# Mutations in a Minibinder Against a Pyridoxamine 5'-Phosphate Oxidase Family Protein

The target was a pyridoxamine 5'-phosphate oxidase family protein from Thermoplasmata.

Target sequence: MAKLTQQMADIFRNNKTIMLATASKDGVPNVAPMGMVILQDDLETIWIVDNYMNKTLCNLLDNPVCAISVVEPGTPPISFEFKGDVTIENSGADYEKAVAFAHSKSDKYPANNLLKIRIKEIYNETPGPGAGSKV

Starting binder sequence: GKSEEELEKEQFDAYLDGRKPVSRKMVELAAATKDPAEQRKKAEQLGNLAKPVQKQSREMGGNKEFENVLQTEIFPFVEKALNN

A model of the two together, with the target as the first chain:
Amino acid sequence: MAKLTQQMADIFRNNKTIMLATASKDGVPNVAPMGMVILQDDLETIWIVDNYMNKTLCNLLDNPVCAISVVEPGTPPISFEFKGDVTIENSGADYEKAVAFAHSKSDKYPANNLLKIRIKEIYNETPGPGAGSKV
Amino acid sequence: GKSEEELEKEQFDAYLDGRKPVSRKMVELAAATKDPAEQRKKAEQLGNLAKPVQKQSREMGGNKEFENVLQTEIFPFVEKALNN
Repeated sequence: MAKLTQQMADIFRNNKTIMLATASKDGVPNVAPMGMVILQDDLETIWIVDNYMNKTLCNLLDNPVCAISVVEPGTPPISFEFKGDVTIENSGADYEKAVAFAHSKSDKYPANNLLKIRIKEIYNETPGPGAGSKV
Repeated sequence: GKSEEELEKEQFDAYLDGRKPVSRKMVELAAATKDPAEQRKKAEQLGNLAKPVQKQSREMGGNKEFENVLQTEIFPFVEKALNN
């Protein structure tokens, strides 16, 4: 289990679109942009609403892990990678909250699933000394 | 021109065109799982992932190709794996 610092959370929330990386067990990667993303108040869990995912879901069926990269532009840019385990829900209290979030943006979003990402590892990816180190 | 509803239907059908080969791949991955308990878990999840999309497809006026894939390939596999 890993918990974001407040700095990491601020950077995460400033990224309006995050890139979600998944891979099959054979190691074939997929990266897709995600706009309906909520970092939970525990700073350990990320929610993503699935409106139109395809290849991501296929990877997660086979290999329920992911990575997320965030960056704050600058010189140097400040960057982190979050690695986690994914569970998928389409019923229950958490799912109903996710549906409400999606429908606050538009009633037309299908909100087919809620992806719950439990952060396991955090890596510093800011260029310079310590780049690539586990936090 | 096309109405807003017609454009939405066309976009959703394009999404389903991508979903069909992905759903077939999910069946392949689950079927290749050697451990029966793990195969059943993947099959259950595959079924759970398919049902909301089927519901939305029917609400959007239906898609014959997608429905046929679900009825002849996806759901038969899921039922067989869950009963194994």

All structures and changes in binding reported here were computed predictions, not measurements.

## 1. R19K

R19K was predicted to be strongly unfavorable for binding, relative to the starting design. In the binder's first helix, R19 had hydrogen-bonded to the backbone of target M53 and rested against target N54. With lysine, no reliable bound arrangement emerged. Lysine retained the positive charge, which suggested that side-chain shape and hydrogen-bond geometry mattered more here than charge.

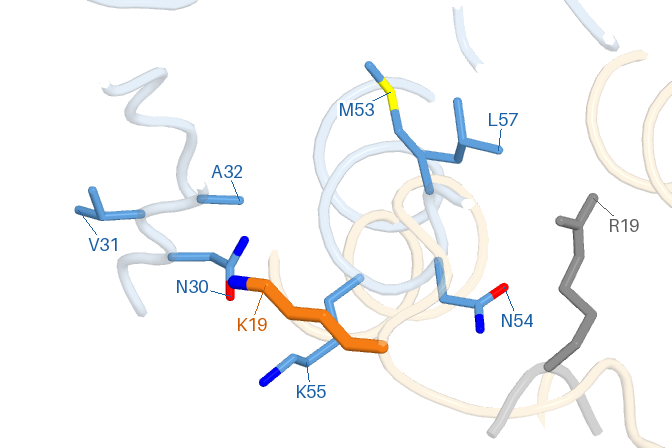
R19K laid onto the earlier design's pose near target M53 and N54, with the old side chain gray, the new one orange and target residues blue. Throughout, dashed lines are the polar contacts of just the one model drawn; only those that persist from model to model count as bonds in the text.

## 2. Q56D

Q56D, in the binder's second helix, heavily disfavored predicted binding compared with the starting design. Q56 had lain against target P110, and the variant could not be placed on the target with confidence. Aspartate, being shorter and charged, may have been a poor partner for the nonpolar proline ring.

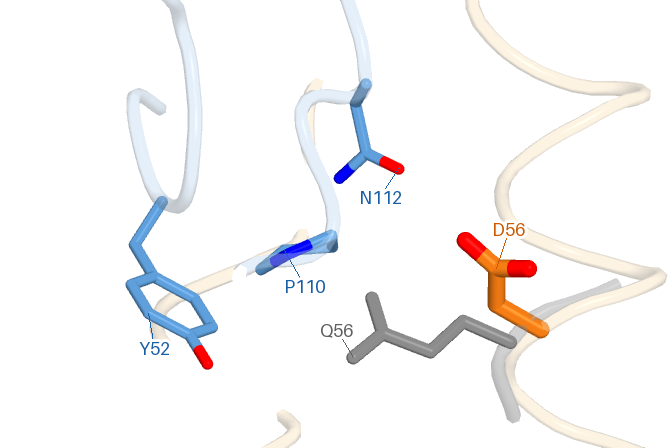
Q56D laid onto the earlier design's pose, with target Y52, P110 and N112.

## 3. P52R

P52R was expected to give a far poorer binder than the best design so far. P52, in the binder's second helix, had fitted against target N112. The arginine variant had no dependable pose, perhaps because a long, charged side chain could not be accommodated where the compact ring had been.

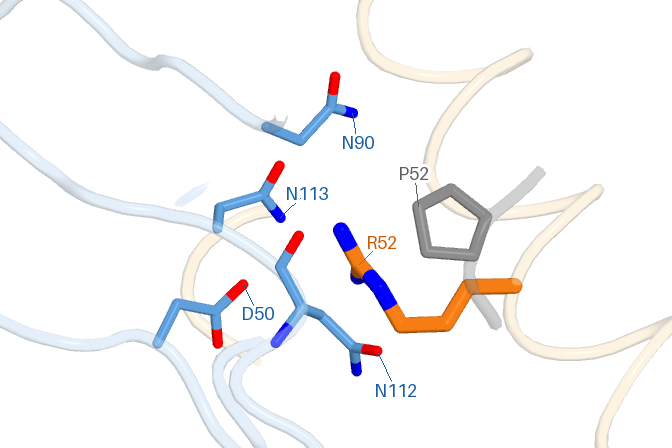
P52R superimposed on the earlier design's pose, with target D50, N90, N112 and N113.

## 4. Y15L

With Y15L, predicted binding fell far below that of the starting design. The first-helix tyrosine had packed against target Y52 and N54, hydrogen-bonding through its side chain to the backbone of target M53 and through its own backbone to N54. The variant's placement was uncertain. Leucine, though hydrophobic, presumably could not stand in for the aromatic ring and its hydroxyl.

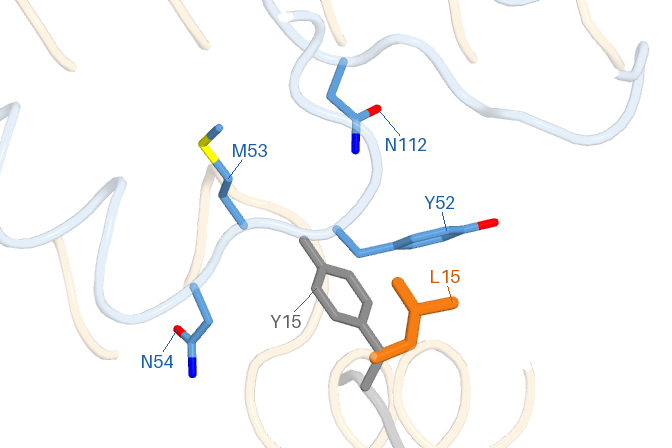
Y15L beside target Y52, M53, N54 and N112.

## 5. P52Y

After P52Y, the modelled interface was plausibly much less stable than in the starting design. Tyrosine replaced the proline adjoining target N112, and no convincing complex resulted. Since an aromatic and a charged replacement fared alike, their shared bulk, or the loss of proline's backbone constraint, seemed the likeliest cause.

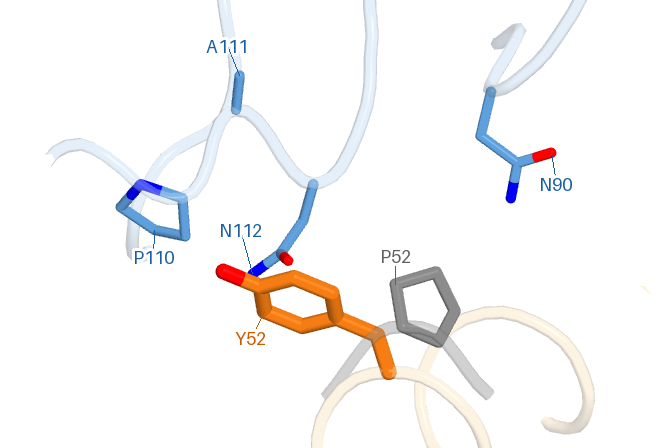
P52Y laid onto the earlier design's pose, with target N90, P110, A111 and N112.

## 6. R19Q

R19Q was predicted to be strongly favorable for binding, and this variant became the best design so far. Glutamine kept the hydrogen bond to the backbone of target M53 and, where arginine had only leaned on target N54, bonded to it through both side chain and backbone. A shorter amide, able to donate and accept hydrogen bonds, apparently suited this loop better than arginine or lysine.

Elsewhere, binder Y15 gained a hydrogen bond to target N112, binder K25 bonded to the backbone of target C58, and binder V22 reached target L57. Binder E8 lost its packing and salt bridge with target K108, and binder F12 left target Y52, so those contacts appeared dispensable.

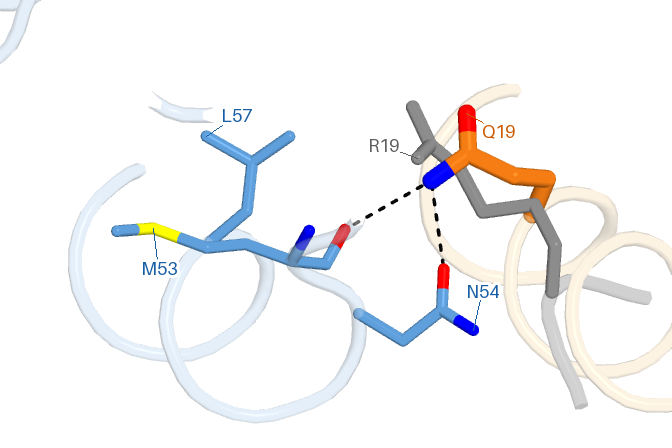
R19Q beside target M53, N54 and L57.

## 7. E59G

Added to the R19Q design, E59G greatly disfavored predicted binding. Neither residue at this second-helix position made lasting contact with the target. Nevertheless, binder K25 and Q45 lost their hydrogen bonds to the backbones of target C58 and I88, respectively, and binder L29 parted from target D62. Glycine's flexibility may have loosened the helix and disturbed the interface indirectly.

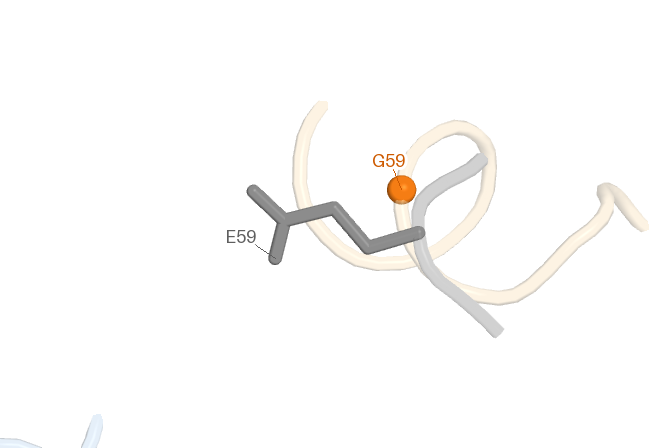
E59G, with no target residue close enough to be drawn.

## 8. P21V

P21V was expected to give a better binder than the best design so far, and it was carried forward with R19Q. Both proline and valine at this first-helix position only grazed target C58, so the contacts did not explain the gain. Valine may have steadied the helix by supplying the backbone amide hydrogen missing from proline.

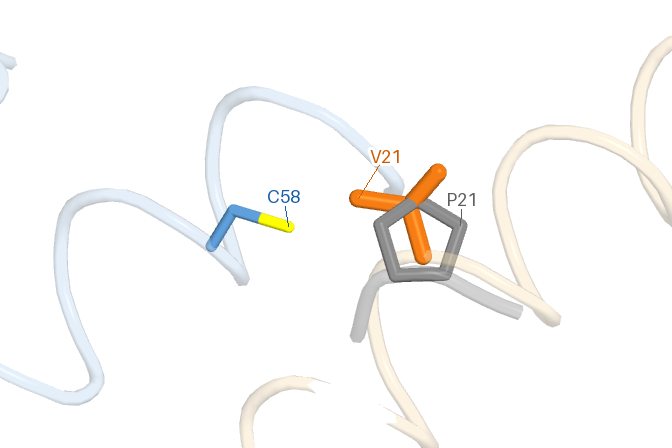
P21V beside target C58.

## 9. M26Q

With M26Q, predicted binding stayed about level with the design carrying R19Q and P21V. In the binder's first helix, glutamine rested against target L61 as methionine had. Its similar length and unbranched stem probably preserved the contact despite the more polar tip. The mutation was not retained.

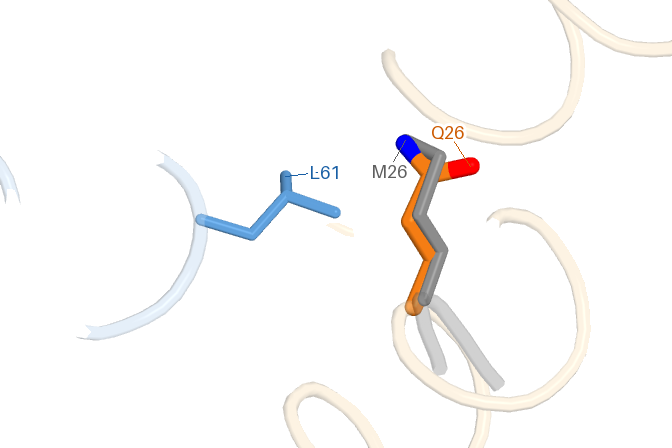
M26Q beside target L61.

## 10. M26L

The modelled interface after M26L was plausibly less stable than in the best design so far. Leucine only brushed target L61. Binder K25 lost its hydrogen bond to target C58, and binder Q45 its bonds to target I88 and N90. New packing between binder F12 and target Y52, and a bond from the backbone of binder N48 to target N90, did not compensate. Given the tolerance for glutamine, reach seemed more important here than hydrophobicity.

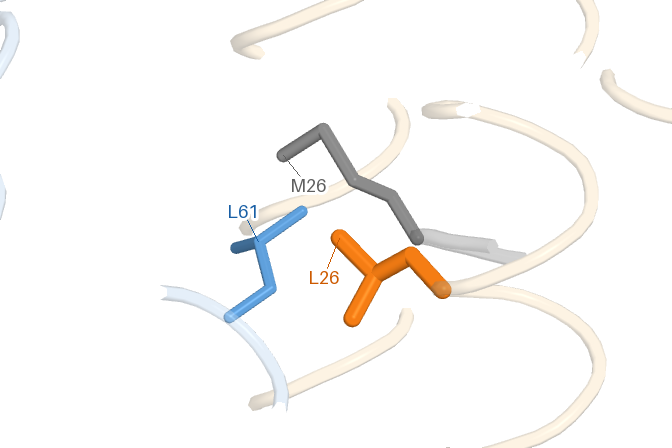
M26L beside target L61.

## 11. V22I

V22I was computed to be unfavorable for binding, relative to the best design so far. In the binder's first helix, isoleucine contacted target N54, L57 and C58, just as valine had. The unchanged partners left the decline unexplained, although the extra carbon may have crowded an already snug site.

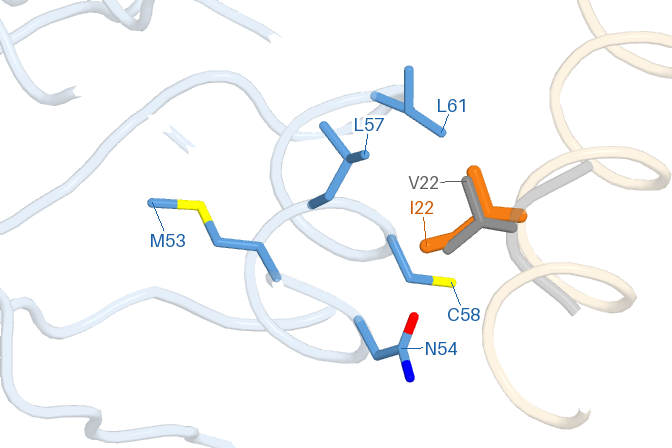
V22I among target M53, N54, L57, C58 and L61.

## 12. N48H

N48H, in the binder's second helix, strongly disfavored predicted binding against the best design so far. Like asparagine, histidine both hydrogen-bonded to target N90 and lay against it, but binder Q56 lost contact with target P110. The ring may have nudged the helix out of position, though the contacts accounted poorly for so large a drop.

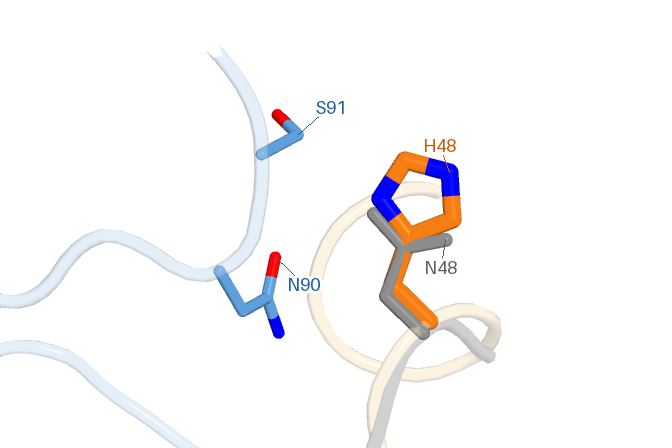
N48H beside target N90 and S91.

## 13. L49N

L49N gave a binder predicted to be on par with the best design so far, and it was not adopted. In the second helix, leucine's packing against target N112 gave way to a hydrogen bond with target N113. Beside these polar strand residues, the new bond may have roughly offset the lost packing.

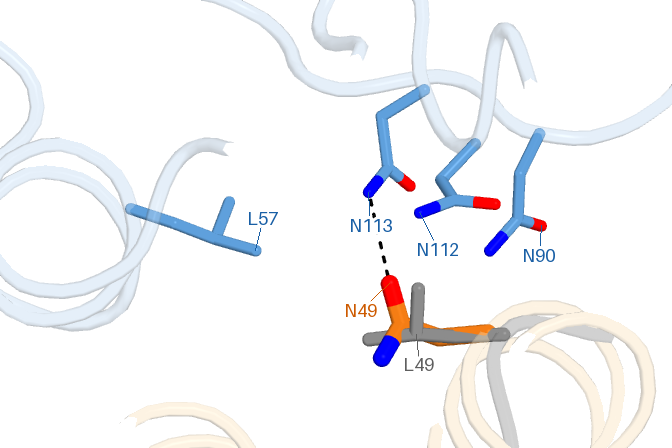
L49N among target L57, N90, N112 and N113.

## 14. K25A

With K25A, predicted binding dropped steeply from the best design so far. The first-helix lysine had stretched along target C58 and D62, hydrogen-bonding to the C58 backbone and forming a salt bridge with D62. No trustworthy pose was found with alanine, probably because it lacked both the reach and the charge to hold this target helix.

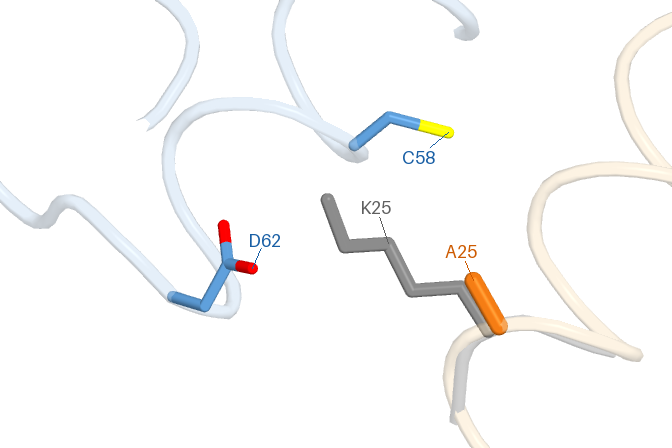
K25A superimposed on the earlier design's pose, with target C58 and D62.

## 15. N48Y

After N48Y, the computed interface was plausibly far less stable than in the best design so far. Tyrosine touched target N90 and Y95 but gave up asparagine's hydrogen bond to N90. Binder K25 also lost its bond to target C58 and its packing against target D62, and binder Q45 its bond to target I88. Together with histidine, this suggested that rings at position 48 disrupted the wider fit.

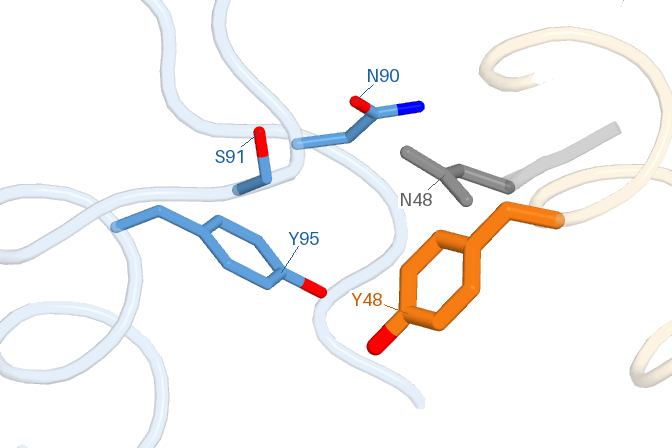
N48Y beside target N90, S91 and Y95.

## 16. A14G

A14G had essentially no predicted effect on binding, and the best design so far was kept. Alanine and glycine alike made only glancing contact with target N54. This first-helix methyl group appeared to contribute little, and glycine was tolerated here as it had not been at binder position 59.

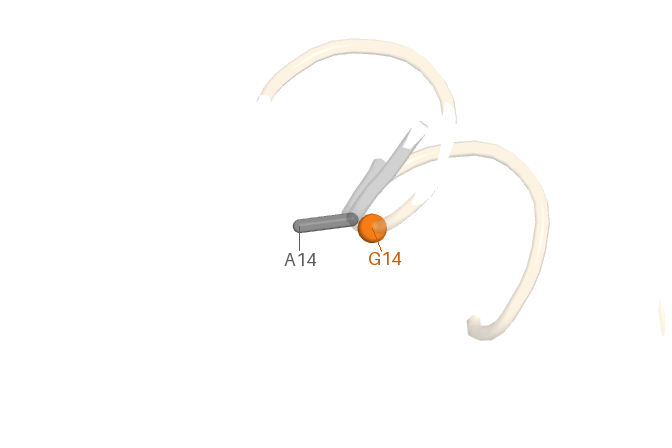
A14G, with no target residue near enough to be drawn.

## 17. Y15W

Y15W disfavored predicted binding compared with the best design so far. Tryptophan kept the packing against target Y52 and the bond from its own backbone to target N54, and added a hydrogen bond to the Y52 backbone. However, tyrosine's packing against N54 and bond to target N112 disappeared, and binder Q56 left target P110. The larger ring seemed unable to bridge the target's loop and strand as tyrosine had.

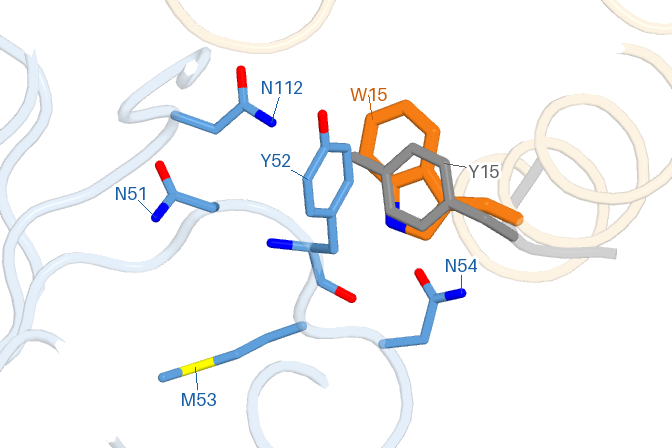
Y15W among target N51, Y52, M53, N54 and N112.

## 18. Y15I

Y15I was expected to give a much poorer binder than the best design so far. Of tyrosine's contacts, isoleucine kept only the packing against target Y52. Binder Q19 lost its hydrogen bonds to target N54, and binder K25 its bond to target C58, while binder F12, Q19 and Q56 gained contacts with target Y52. As with leucine, an aliphatic side chain appeared inadequate to hold the binder in register on this loop.

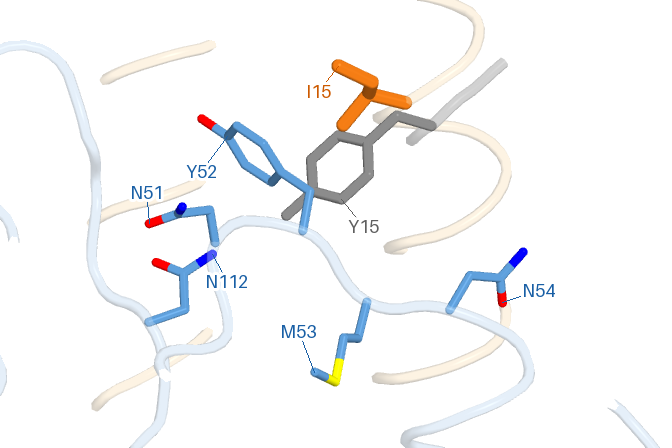
Y15I among target N51, Y52, M53, N54 and N112.

## 19. L49K

With L49K, predicted binding went down sharply from the best design so far. Leucine's packing against target N112 was lost, and lysine merely skimmed target N90 and N113. Unlike asparagine, it supplied no replacement hydrogen bond, and it may have brought an unpaired charge into the interface.

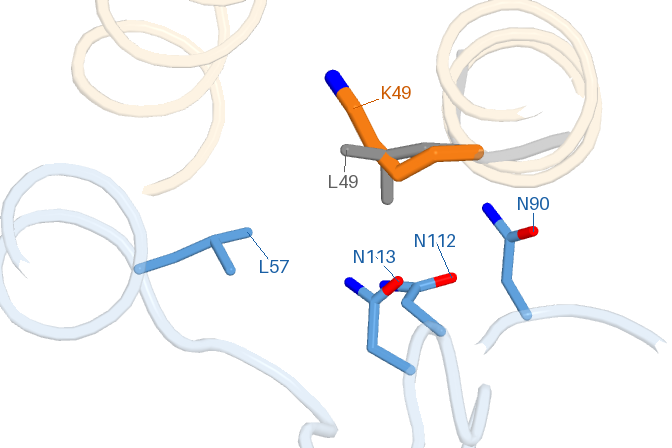
L49K among target L57, N90, N112 and N113.

## The final design and what the target favored

The best design overall carried R19Q and P21V. It was predicted to bind far better than the starting design, and its interface was modelled with confidence.

Final binder sequence: GKSEEELEKEQFDAYLDGQKVVSRKMVELAAATKDPAEQRKKAEQLGNLAKPVQKQSREMGGNKEFENVLQTEIFPFVEKALNN

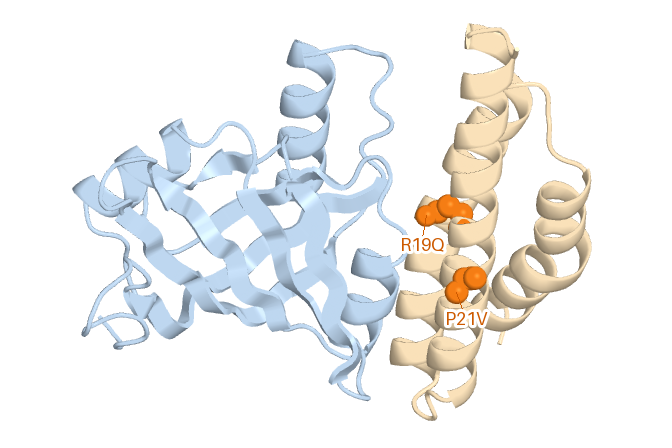
The whole final complex, with the target pale blue, the binder pale orange and the side chains changed by R19Q and P21V as orange spheres.

On the binder's first helix, the predictions favored tyrosine at position 15, linking target Y52 and N54 to N112, and glutamine at 19, hydrogen-bonding to target M53 and N54. Against the adjoining target helix, they favored a compact valine at binder position 22, a lysine at 25 to engage target C58 and D62, and methionine or glutamine at 26 to reach target L61. Binder L29, never varied, extended this patch over target L61 and D62.

On the binder's second helix, they favored asparagine at 48 against target N90, an uncharged leucine or asparagine at 49 near target N112 and N113, and glutamine at 56, which met target P110 and bonded to N112. Binder Q45, also never varied, bonded to target I88 and N90.

The predictions argued against large side chains at binder positions 48 and 52, positive charge at 19 and 49, aspartate at 56, and shortening K25 to alanine. Even conservative exchanges at 15, 22 and 26 were penalized. Positions with little or no target contact also mattered, probably through helix stability: valine was preferred to proline at 21, and glutamate to glycine at 59.